The surface this nanobody covers is a patchwork of helices, loops and short strands, where hydrophobic side chains lie among charged ones and exposed backbone. It belongs to a VapC family toxin from a type II toxin-antitoxin system of an Actinomycetes bacterium.

Target sequence: MRLLLDTHVAIWFFEDPGLLTNEAREVVEDSANVSYLSAASVWEWALKQALGRISTPTELDAGAVRAGFEELPVTWAHGRAAAALPALHGDPFDRILVAQATLEDLVLLTRDRRVAQYPIATMLA

Starting nanobody: QVQLVESGGGLVQAGGSLRLSCAASGFPDNNYHGYWYRQAPGKEREWVAAIQRLSGFTRYADSVKGRFTISRDNAKNTVYLQMNSLKPEDTAVYYCNVGYIDSDYYLTYYWGQGTQVTVSA

Folding the sequences together gives this model.
């Protein structure tokens, strides 16, 4: 499988994989699968840290390198696709992740039930 | 020129089964994610099932999980919904939906006209 971890799922995997469902943890740890971390997630996390909303010092991009995740840049096509999605969720970070999962055939690992309402492949994490 | 046509709807007794088909035509290839939605009278349209274009990964709404199965036949350019153990609350118009991705990575959603499913007690 080709996986995209949403921002919080990535943090939980790097800090304490026991916070994930067993299914999510097992697919991310399986060497047959490829895990991606979006540049949008790095931006979201860094922004929240800068605003004082996140107390952990974890840097998502550094964690992704240590875990062997692939970088997923945000492209112009991803931006266009985000606008084409149904207006079920207003958070622009989540809309970009959903667009990327759609265009790049990724399974989006998320705990957010509103993100799971998008007509894409998701796995409860 | 692009067209999605649903078929296989009808009247069925509770506990029965139906198989819906969505024939996709006018696409240059089968490069689309497949979806089923449904809408009961006076209610909002709700997502039912999804199938990913390349991997074939499937996902279902909690209300239908274990009873419904989405599948596709790329040779026939058709998406299916197998509905088992039908309940009166499954009564709705069922809509086929695809998210087509062209060679320039433009994502466009297309909708069918719908097929009525009625489940009697």
């Amino acid at each position: 499988m080709r996986l995209l971890l949403d921002t919080h799922v990535a943090i939980w995997f790097f800090e304490d994989p026991g916070l994930l469902t067993n299914e999510a943890r097992e697919v991310v740890e399986d060497s047959a699968n490829v895990s991606y971390l979006s540049a949008a997630s790095v931006w979201e996390w860094a922004l929240k840290q800068a605003l004082g909303r996140i107390s952990t010092p974890t840097e998502l991009d550094a964690g992704a390198v240590r875990a062997g995740f692939e970088e997923l840049p945000v492209t112009w096509a991803h931006g266009r696709a985000a606008a084409a999605l149904p207006a079920l969720h207003g958070d622009p970070f989540d809309r970009i992740l959903v667009a990327q999962a759609t265009l790049e055939d990724l399974v989006l690992l998320t705990r957010d039930r509103r993100v799971a309402q998008y007509p894409i492949a998701t796995m409860l994490a | 020129q692009v067209q999605l046509v649903e078929s296989g709807g009808g009247l069925v007794q509770a506990g029965g089964s139906l198989r819906l088909s969505c024939a996709a035509s006018g696409f240059p290839d089968n490069n689309y994610h497949g979806y089923w939605y449904r809408q009961a009278p006076g209610k909002e349209r709700e997502w039912v099932a999804a199938i990913q274009r390349l991997s074939g990964f499937t996902r279902y709404a909690d209300s239908v999980k274990g009873r419904f199965t989405i599948s596709r036949d790329n040779a026939k350019n058709t998406v299916y919904l197998q509905m088992n153990s039908l309940k009166p609350e499954d009564t709705a118009v069922y809509y086929c939906n695809v998210g087509y991705i062209d060679s320039d990575y433009y994502l466009t959603y297309y909708w069918g006209q719908g097929t009525q499913v009625t489940v009697s007690a």

Every structure and binding outcome here comes from computation, with no experimental data behind it. Numbering is sequential along each chain, not an antibody scheme. Mutations are always in the binder, and each round is compared with the baseline, the best design so far.

Round 1 combines His33Gln, Leu54Tyr and Phe57Leu, and is predicted to underperform the baseline by a wide margin. The variant cannot be placed reliably, so only the old contacts are known. His33 in CDR1 hydrogen-bonds to the backbone of target Thr102, while in CDR2, Leu54 rests on target Asp105 and Phe57 covers target Met1, Val107 and Ala121. Disturbing any of these could be responsible.

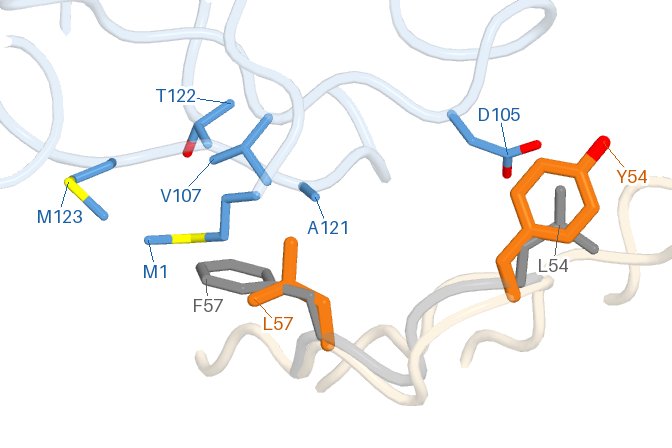
Phe57Leu and Leu54Tyr, laid onto the baseline pose near target Met1, Asp105 and Val107, with old side chains gray, new ones orange and target residues blue. These views use one predicted model apiece and draw its polar contacts as dashes; the text goes by what most predictions agree on, which may be fewer bonds.

In round 2, the Phe57Leu, Arg59Trp and Leu107Tyr variant's predicted affinity decreases sharply. Again no dependable pose emerges. Leucine offers less surface than the ring it replaces, tryptophan cannot reproduce the hydrogen-bond network of Arg59 in CDR2, and tyrosine may crowd the CDR3 site against target Ala81 and Thr102.

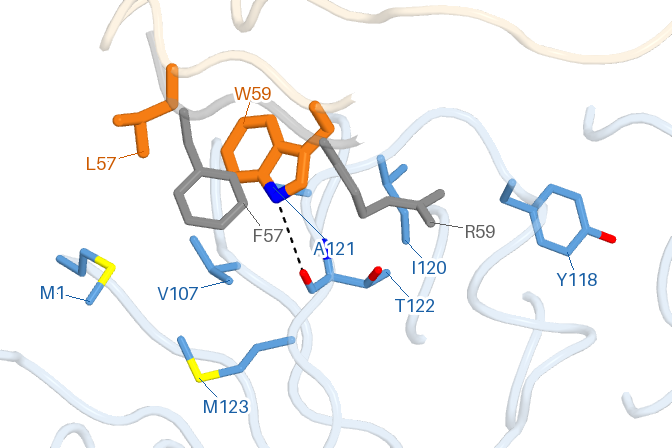
Arg59Trp and Phe57Leu near target Met1, Val107, Ile120 and Thr122.

Round 3's Tyr106Ala and Tyr109Ala are expected to weaken binding greatly. These CDR3 rings respectively lie against target Arg80 and graze target Ala84, Leu85 and Thr102. The variant's placement is uncertain, but removing both may cost packing and support for the loop.

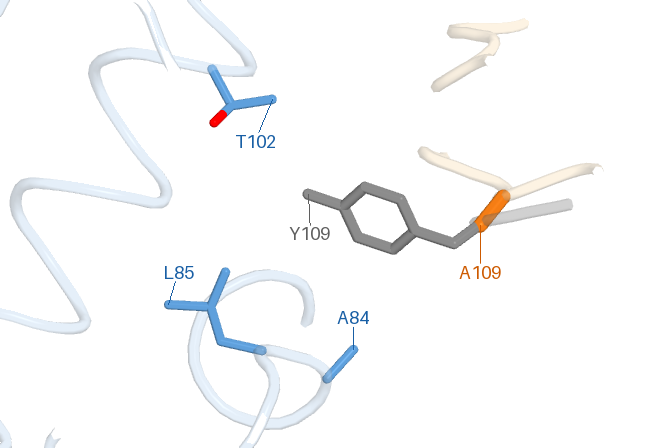
Tyr109Ala beside target Ala84, Leu85 and Thr102.

Round 4 modifies the binder through Phe57Tyr and Tyr105Arg, and its predicted affinity rises. Tyr57 keeps the ring's contacts with target Met1, Val107 and Ala121. Binder position 105, in CDR3, trades packing on target Ala77 and Leu103 for a salt bridge with target Glu104. That charge pair is a plausible cause, though it is not tested alone. Both mutations enter the baseline.

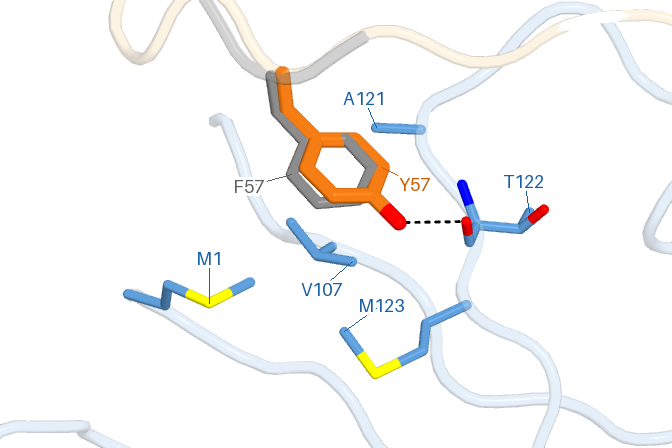
Phe57Tyr beside target Met1, Val107 and Ala121.

Round 5 pairs Ile101Met with Asp104Tyr in CDR3 and, as modelled, falls far short of the baseline. It yields no trustworthy pose. In the baseline, Ile101 sits on target Leu103 and Asp104 only brushes target Arg80. A more flexible chain may fit the former less snugly, and a bulky ring may upset the loop.

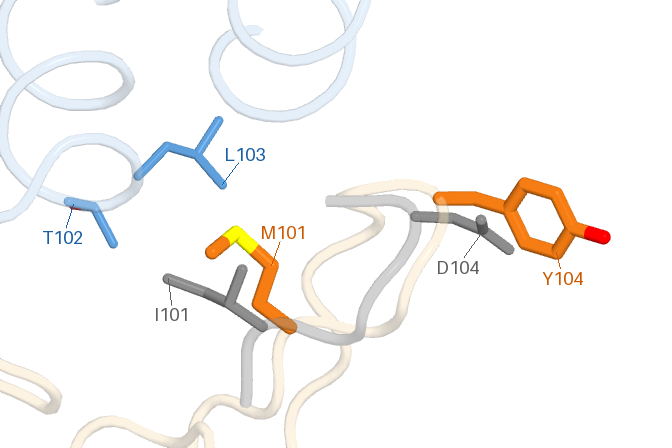
Ile101Met and Asp104Tyr with target Thr102 and Leu103.

With Arg59Ala and Leu107Phe in round 6, computed affinity decreases. Alanine gives up the arginine's hydrogen bonds to target Thr122 and the backbone of target Ala116 and Ile120, leaving only glancing contact. Phe107 keeps target Thr102 but loses Ala81, and binder Tyr109 comes off target Ala84. Both sites lose contacts, so either could explain the drop.

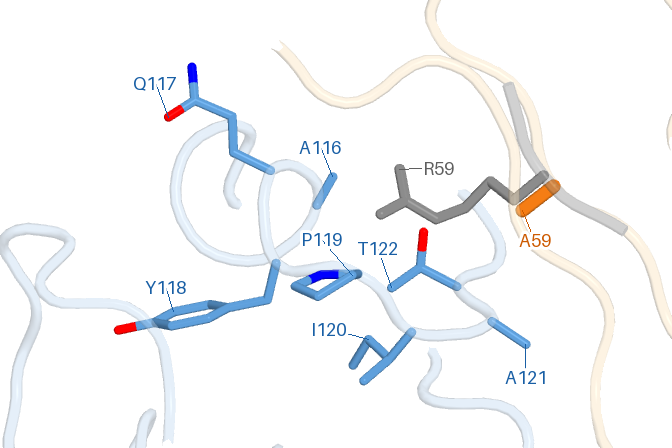
Arg59Ala facing the target stretch from Ala116 to Thr122.

In round 7, Ala50Pro and Arg53Met in CDR2 are expected to weaken binding. Methionine loses the arginine's salt bridge with target Asp105 and its hydrogen bond to the backbone of target Leu103. Pro50 gains contact with target Ile120, and binder Gln52 and Leu54 form hydrogen bonds to target Asp105, but these apparently do not compensate.

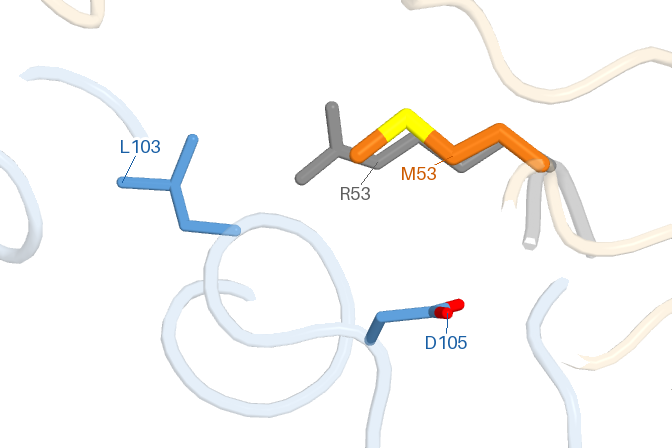
Arg53Met beside target Leu103 and Asp105.

Round 8 introduces Tyr106Arg and Leu107Phe, and predicted affinity falls. Arg106 still lies against target Arg80, but now two positive charges sit together. Phe107 repeats its round 6 pattern, with target Ala81 lost and binder Tyr109 parted from target Ala84, suggesting that the ring fits less well than leucine.

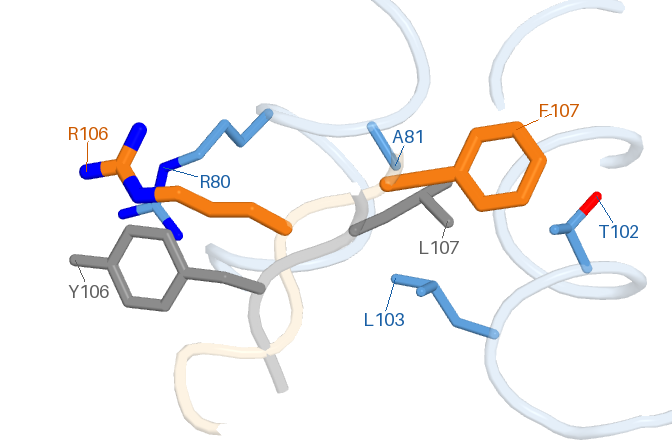
Leu107Phe and Tyr106Arg near target Arg80, Ala81 and Thr102.

Round 9 brings Leu54Arg and Arg59Pro, predicted to outperform the baseline by a wide margin. Arg54 turns simple packing on target Asp105 into a salt bridge. Pro59 abandons the arginine's hydrogen bonds and settles on target Ala121, while binder framework residues Tyr37 and Trp47 gain hydrogen bonds to target Gln117. A compact, rigid proline may let the framework seat better, although the credit cannot be divided. Both mutations are carried forward.

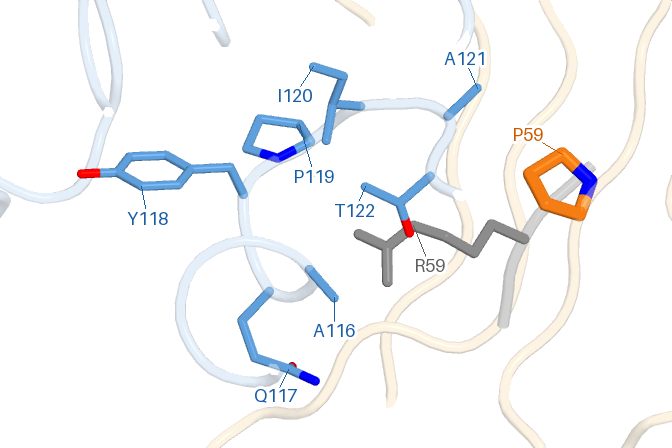
Arg59Pro alongside target Gln117, Ile120, Ala121 and Thr122.

In round 10, the Pro59Met, Ile101Asp and Leu107Met variant's modelled affinity decreases steeply. Its pose is unresolved. Aspartate puts a charge where isoleucine meets target Thr102 and Leu103, and flexible methionines replace the compact side chains on target Ala121 and Ala81. Any of these could hurt.

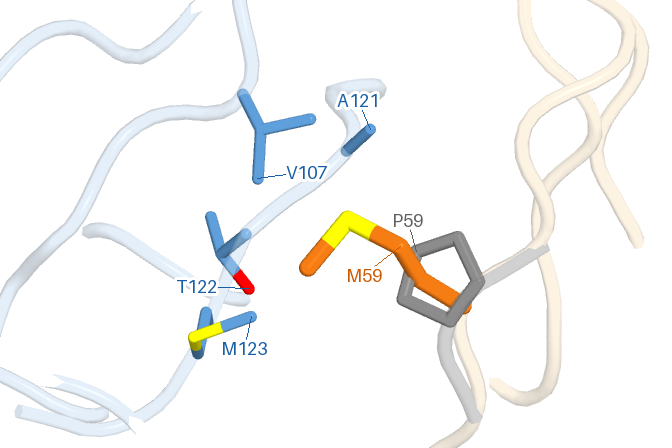
Pro59Met, laid onto the baseline pose near target Val107, Ala121 and Thr122.

Round 11's Pro28Thr and Pro59Arg are expected to weaken binding substantially. Position 28 in CDR1 has no lasting target contact either way. Arg59 recovers its hydrogen bonds, while binder Gln52 shifts from target Ala121 to Asp105 and binder Arg105 loses touch with target Leu103. The result points to proline suiting position 59 better despite its fewer contacts, though Pro28Thr could act indirectly through loop shape.

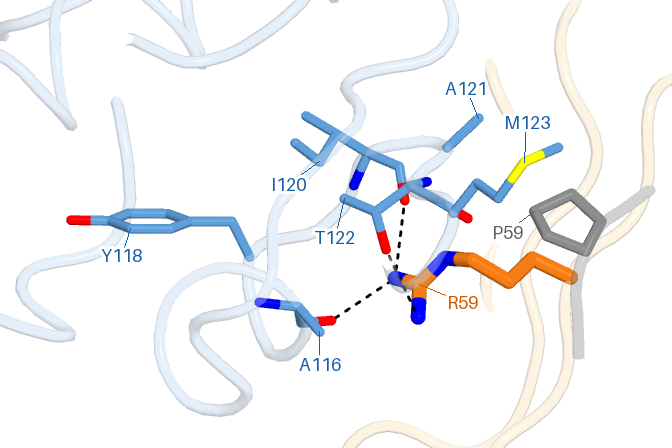
Pro59Arg near target Ala116, Ile120 and Thr122.

Round 12 changes the binder through Tyr57Lys and Asp104Pro, and predicted affinity falls sharply. No convincing pose is found. Lysine replaces a ring with a charged chain at the hydrophobic patch around target Val107, and proline may distort CDR3 where the backbone of Asp104 hydrogen-bonds to target Arg80.

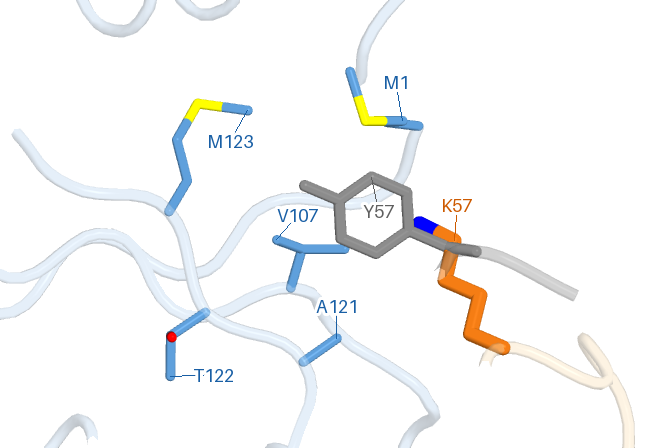
Tyr57Lys beside target Met1, Val107 and Ala121.

Round 13, with Ala50Val and Tyr106Arg, is predicted to underperform the baseline. Valine extends the contact from target Ala121 to Ile120, and binder Tyr57 reaches target Met123. However, Arg106 again sits next to target Arg80. As in round 8, repulsion is a likely cost, though this mutation is never tried alone.

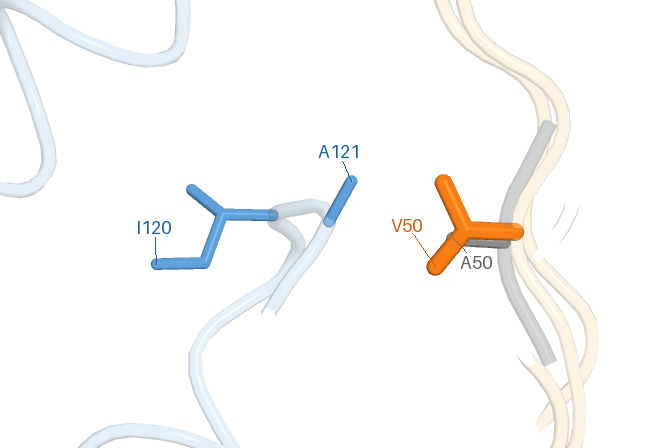
Ala50Val against target Ile120 and Ala121.

With Gln52Met, Arg54Asn and Asn97Leu in round 14, computed affinity increases. Met52 exchanges a hydrogen bond to the backbone of target Leu106 for packing across target Asp105, Leu106 and Ala121. Asn54 holds target Asp105 by a hydrogen bond in place of the salt bridge, and Leu97 in CDR3 turns a faint contact with target Pro119 into real packing. Binder Tyr57 leaves target Ala121 for Met123 and a hydrogen bond to the Thr122 backbone, while binder Tyr37 loses target Pro119. Better hydrophobic coverage may explain the gain, and all three mutations join the baseline.

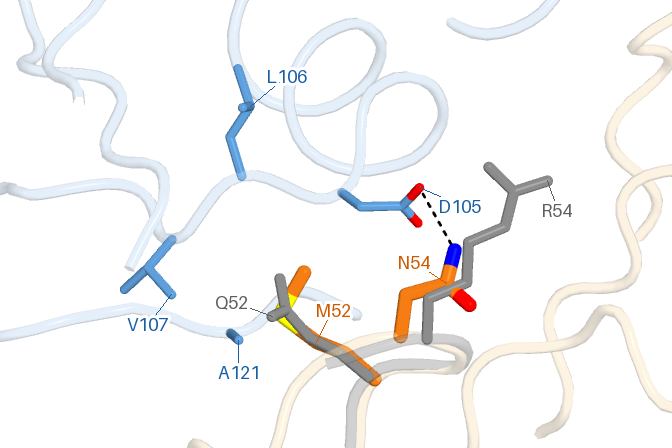
Gln52Met and Arg54Asn near target Asp105, Leu106 and Ala121.

In round 15, Tyr35Ala, Tyr57Gly and Pro59Asp are expected to weaken binding greatly. Shortening Tyr35 in CDR1 removes its backbone hydrogen bond with target Pro119 and most of its packing on target Pro119 and Ile120. Gly57 makes no sustained contact, and Asp59 only skims target Thr122. Other binder residues pick up contacts, but seemingly too little to replace the lost rings and proline.

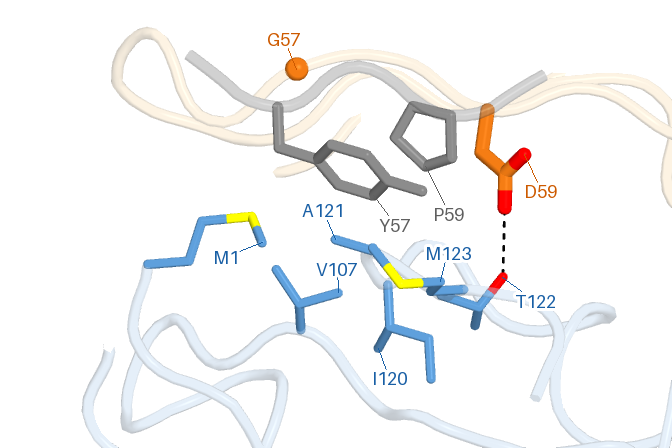
Tyr57Gly and Pro59Asp near target Met1, Val107, Ala121 and Met123.

Round 16 alters the binder through Arg53Ile, Tyr57Arg and Asp104Asn, and predicted affinity falls steeply. Like methionine before it, Ile53 cannot pair with target Asp105. Arg57 touches target Val107 and Ala121 but gives up Met1, Met123 and the Thr122 hydrogen bond, and Asn104 loses its slight contact with target Arg80. Binder Tyr35 and Tyr37 also lose hydrogen bonds, suggesting that the disturbance spreads.

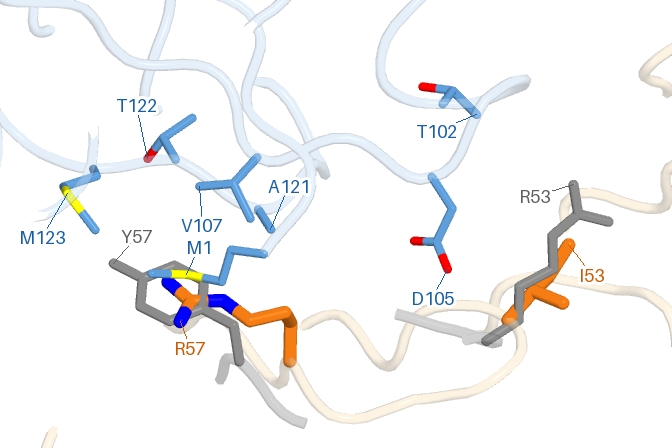
Tyr57Arg and Arg53Ile near target Met1, Asp105, Val107 and Met123.

The best design overall is the round 14 variant, which differs from the start by Gln52Met, Leu54Asn, Phe57Tyr, Arg59Pro, Asn97Leu and Tyr105Arg. It is predicted to bind far better than the starting nanobody, with a confidently modelled interface.

Final sequence: QVQLVESGGGLVQAGGSLRLSCAASGFPDNNYHGYWYRQAPGKEREWVAAIMRNSGYTPYADSVKGRFTISRDNAKNTVYLQMNSLKPEDTAVYYCLVGYIDSDRYLTYYWGQGTQVTVSA

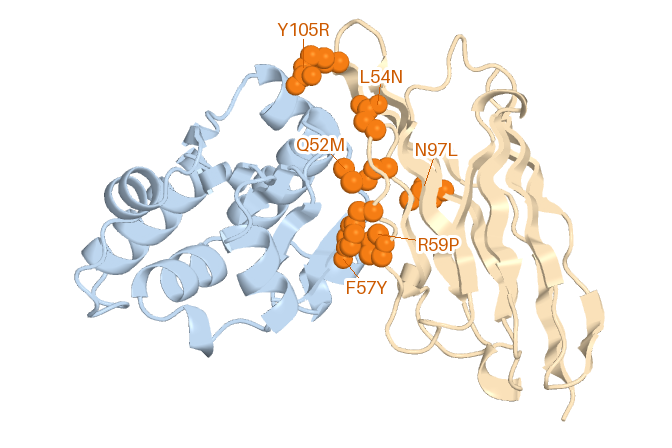
The whole final complex, with the target pale blue, the binder pale orange and the side chains that differ from the start as orange spheres.

For this target, the predictions favor hydrophobic coverage of the Pro119 to Met123 stretch and neighboring Met1 and Val107, supplied by binder Tyr35, Met52, Leu97, an aromatic ring at 57 and proline at 59. Binder Tyr37 and Trp47 support this through target Gln117. The target's acidic residues are best met by binder Arg53 and a hydrogen-bond donor at 54 for Asp105, and binder Arg105 for Glu104. Over the helices, the favored binder keeps His33, Ile101 and Leu107 around target Thr102, Tyr106 on target Arg80 and Tyr109 by target Ala84.

The predictions disfavor a positive charge facing target Arg80, a hydrophobic replacement for binder Arg53, a ring at binder position 107, any nonaromatic residue tried at 57, and trimming away the interface tyrosines. Because every round changes several residues together, these preferences are inferences, firmest where a pattern recurs.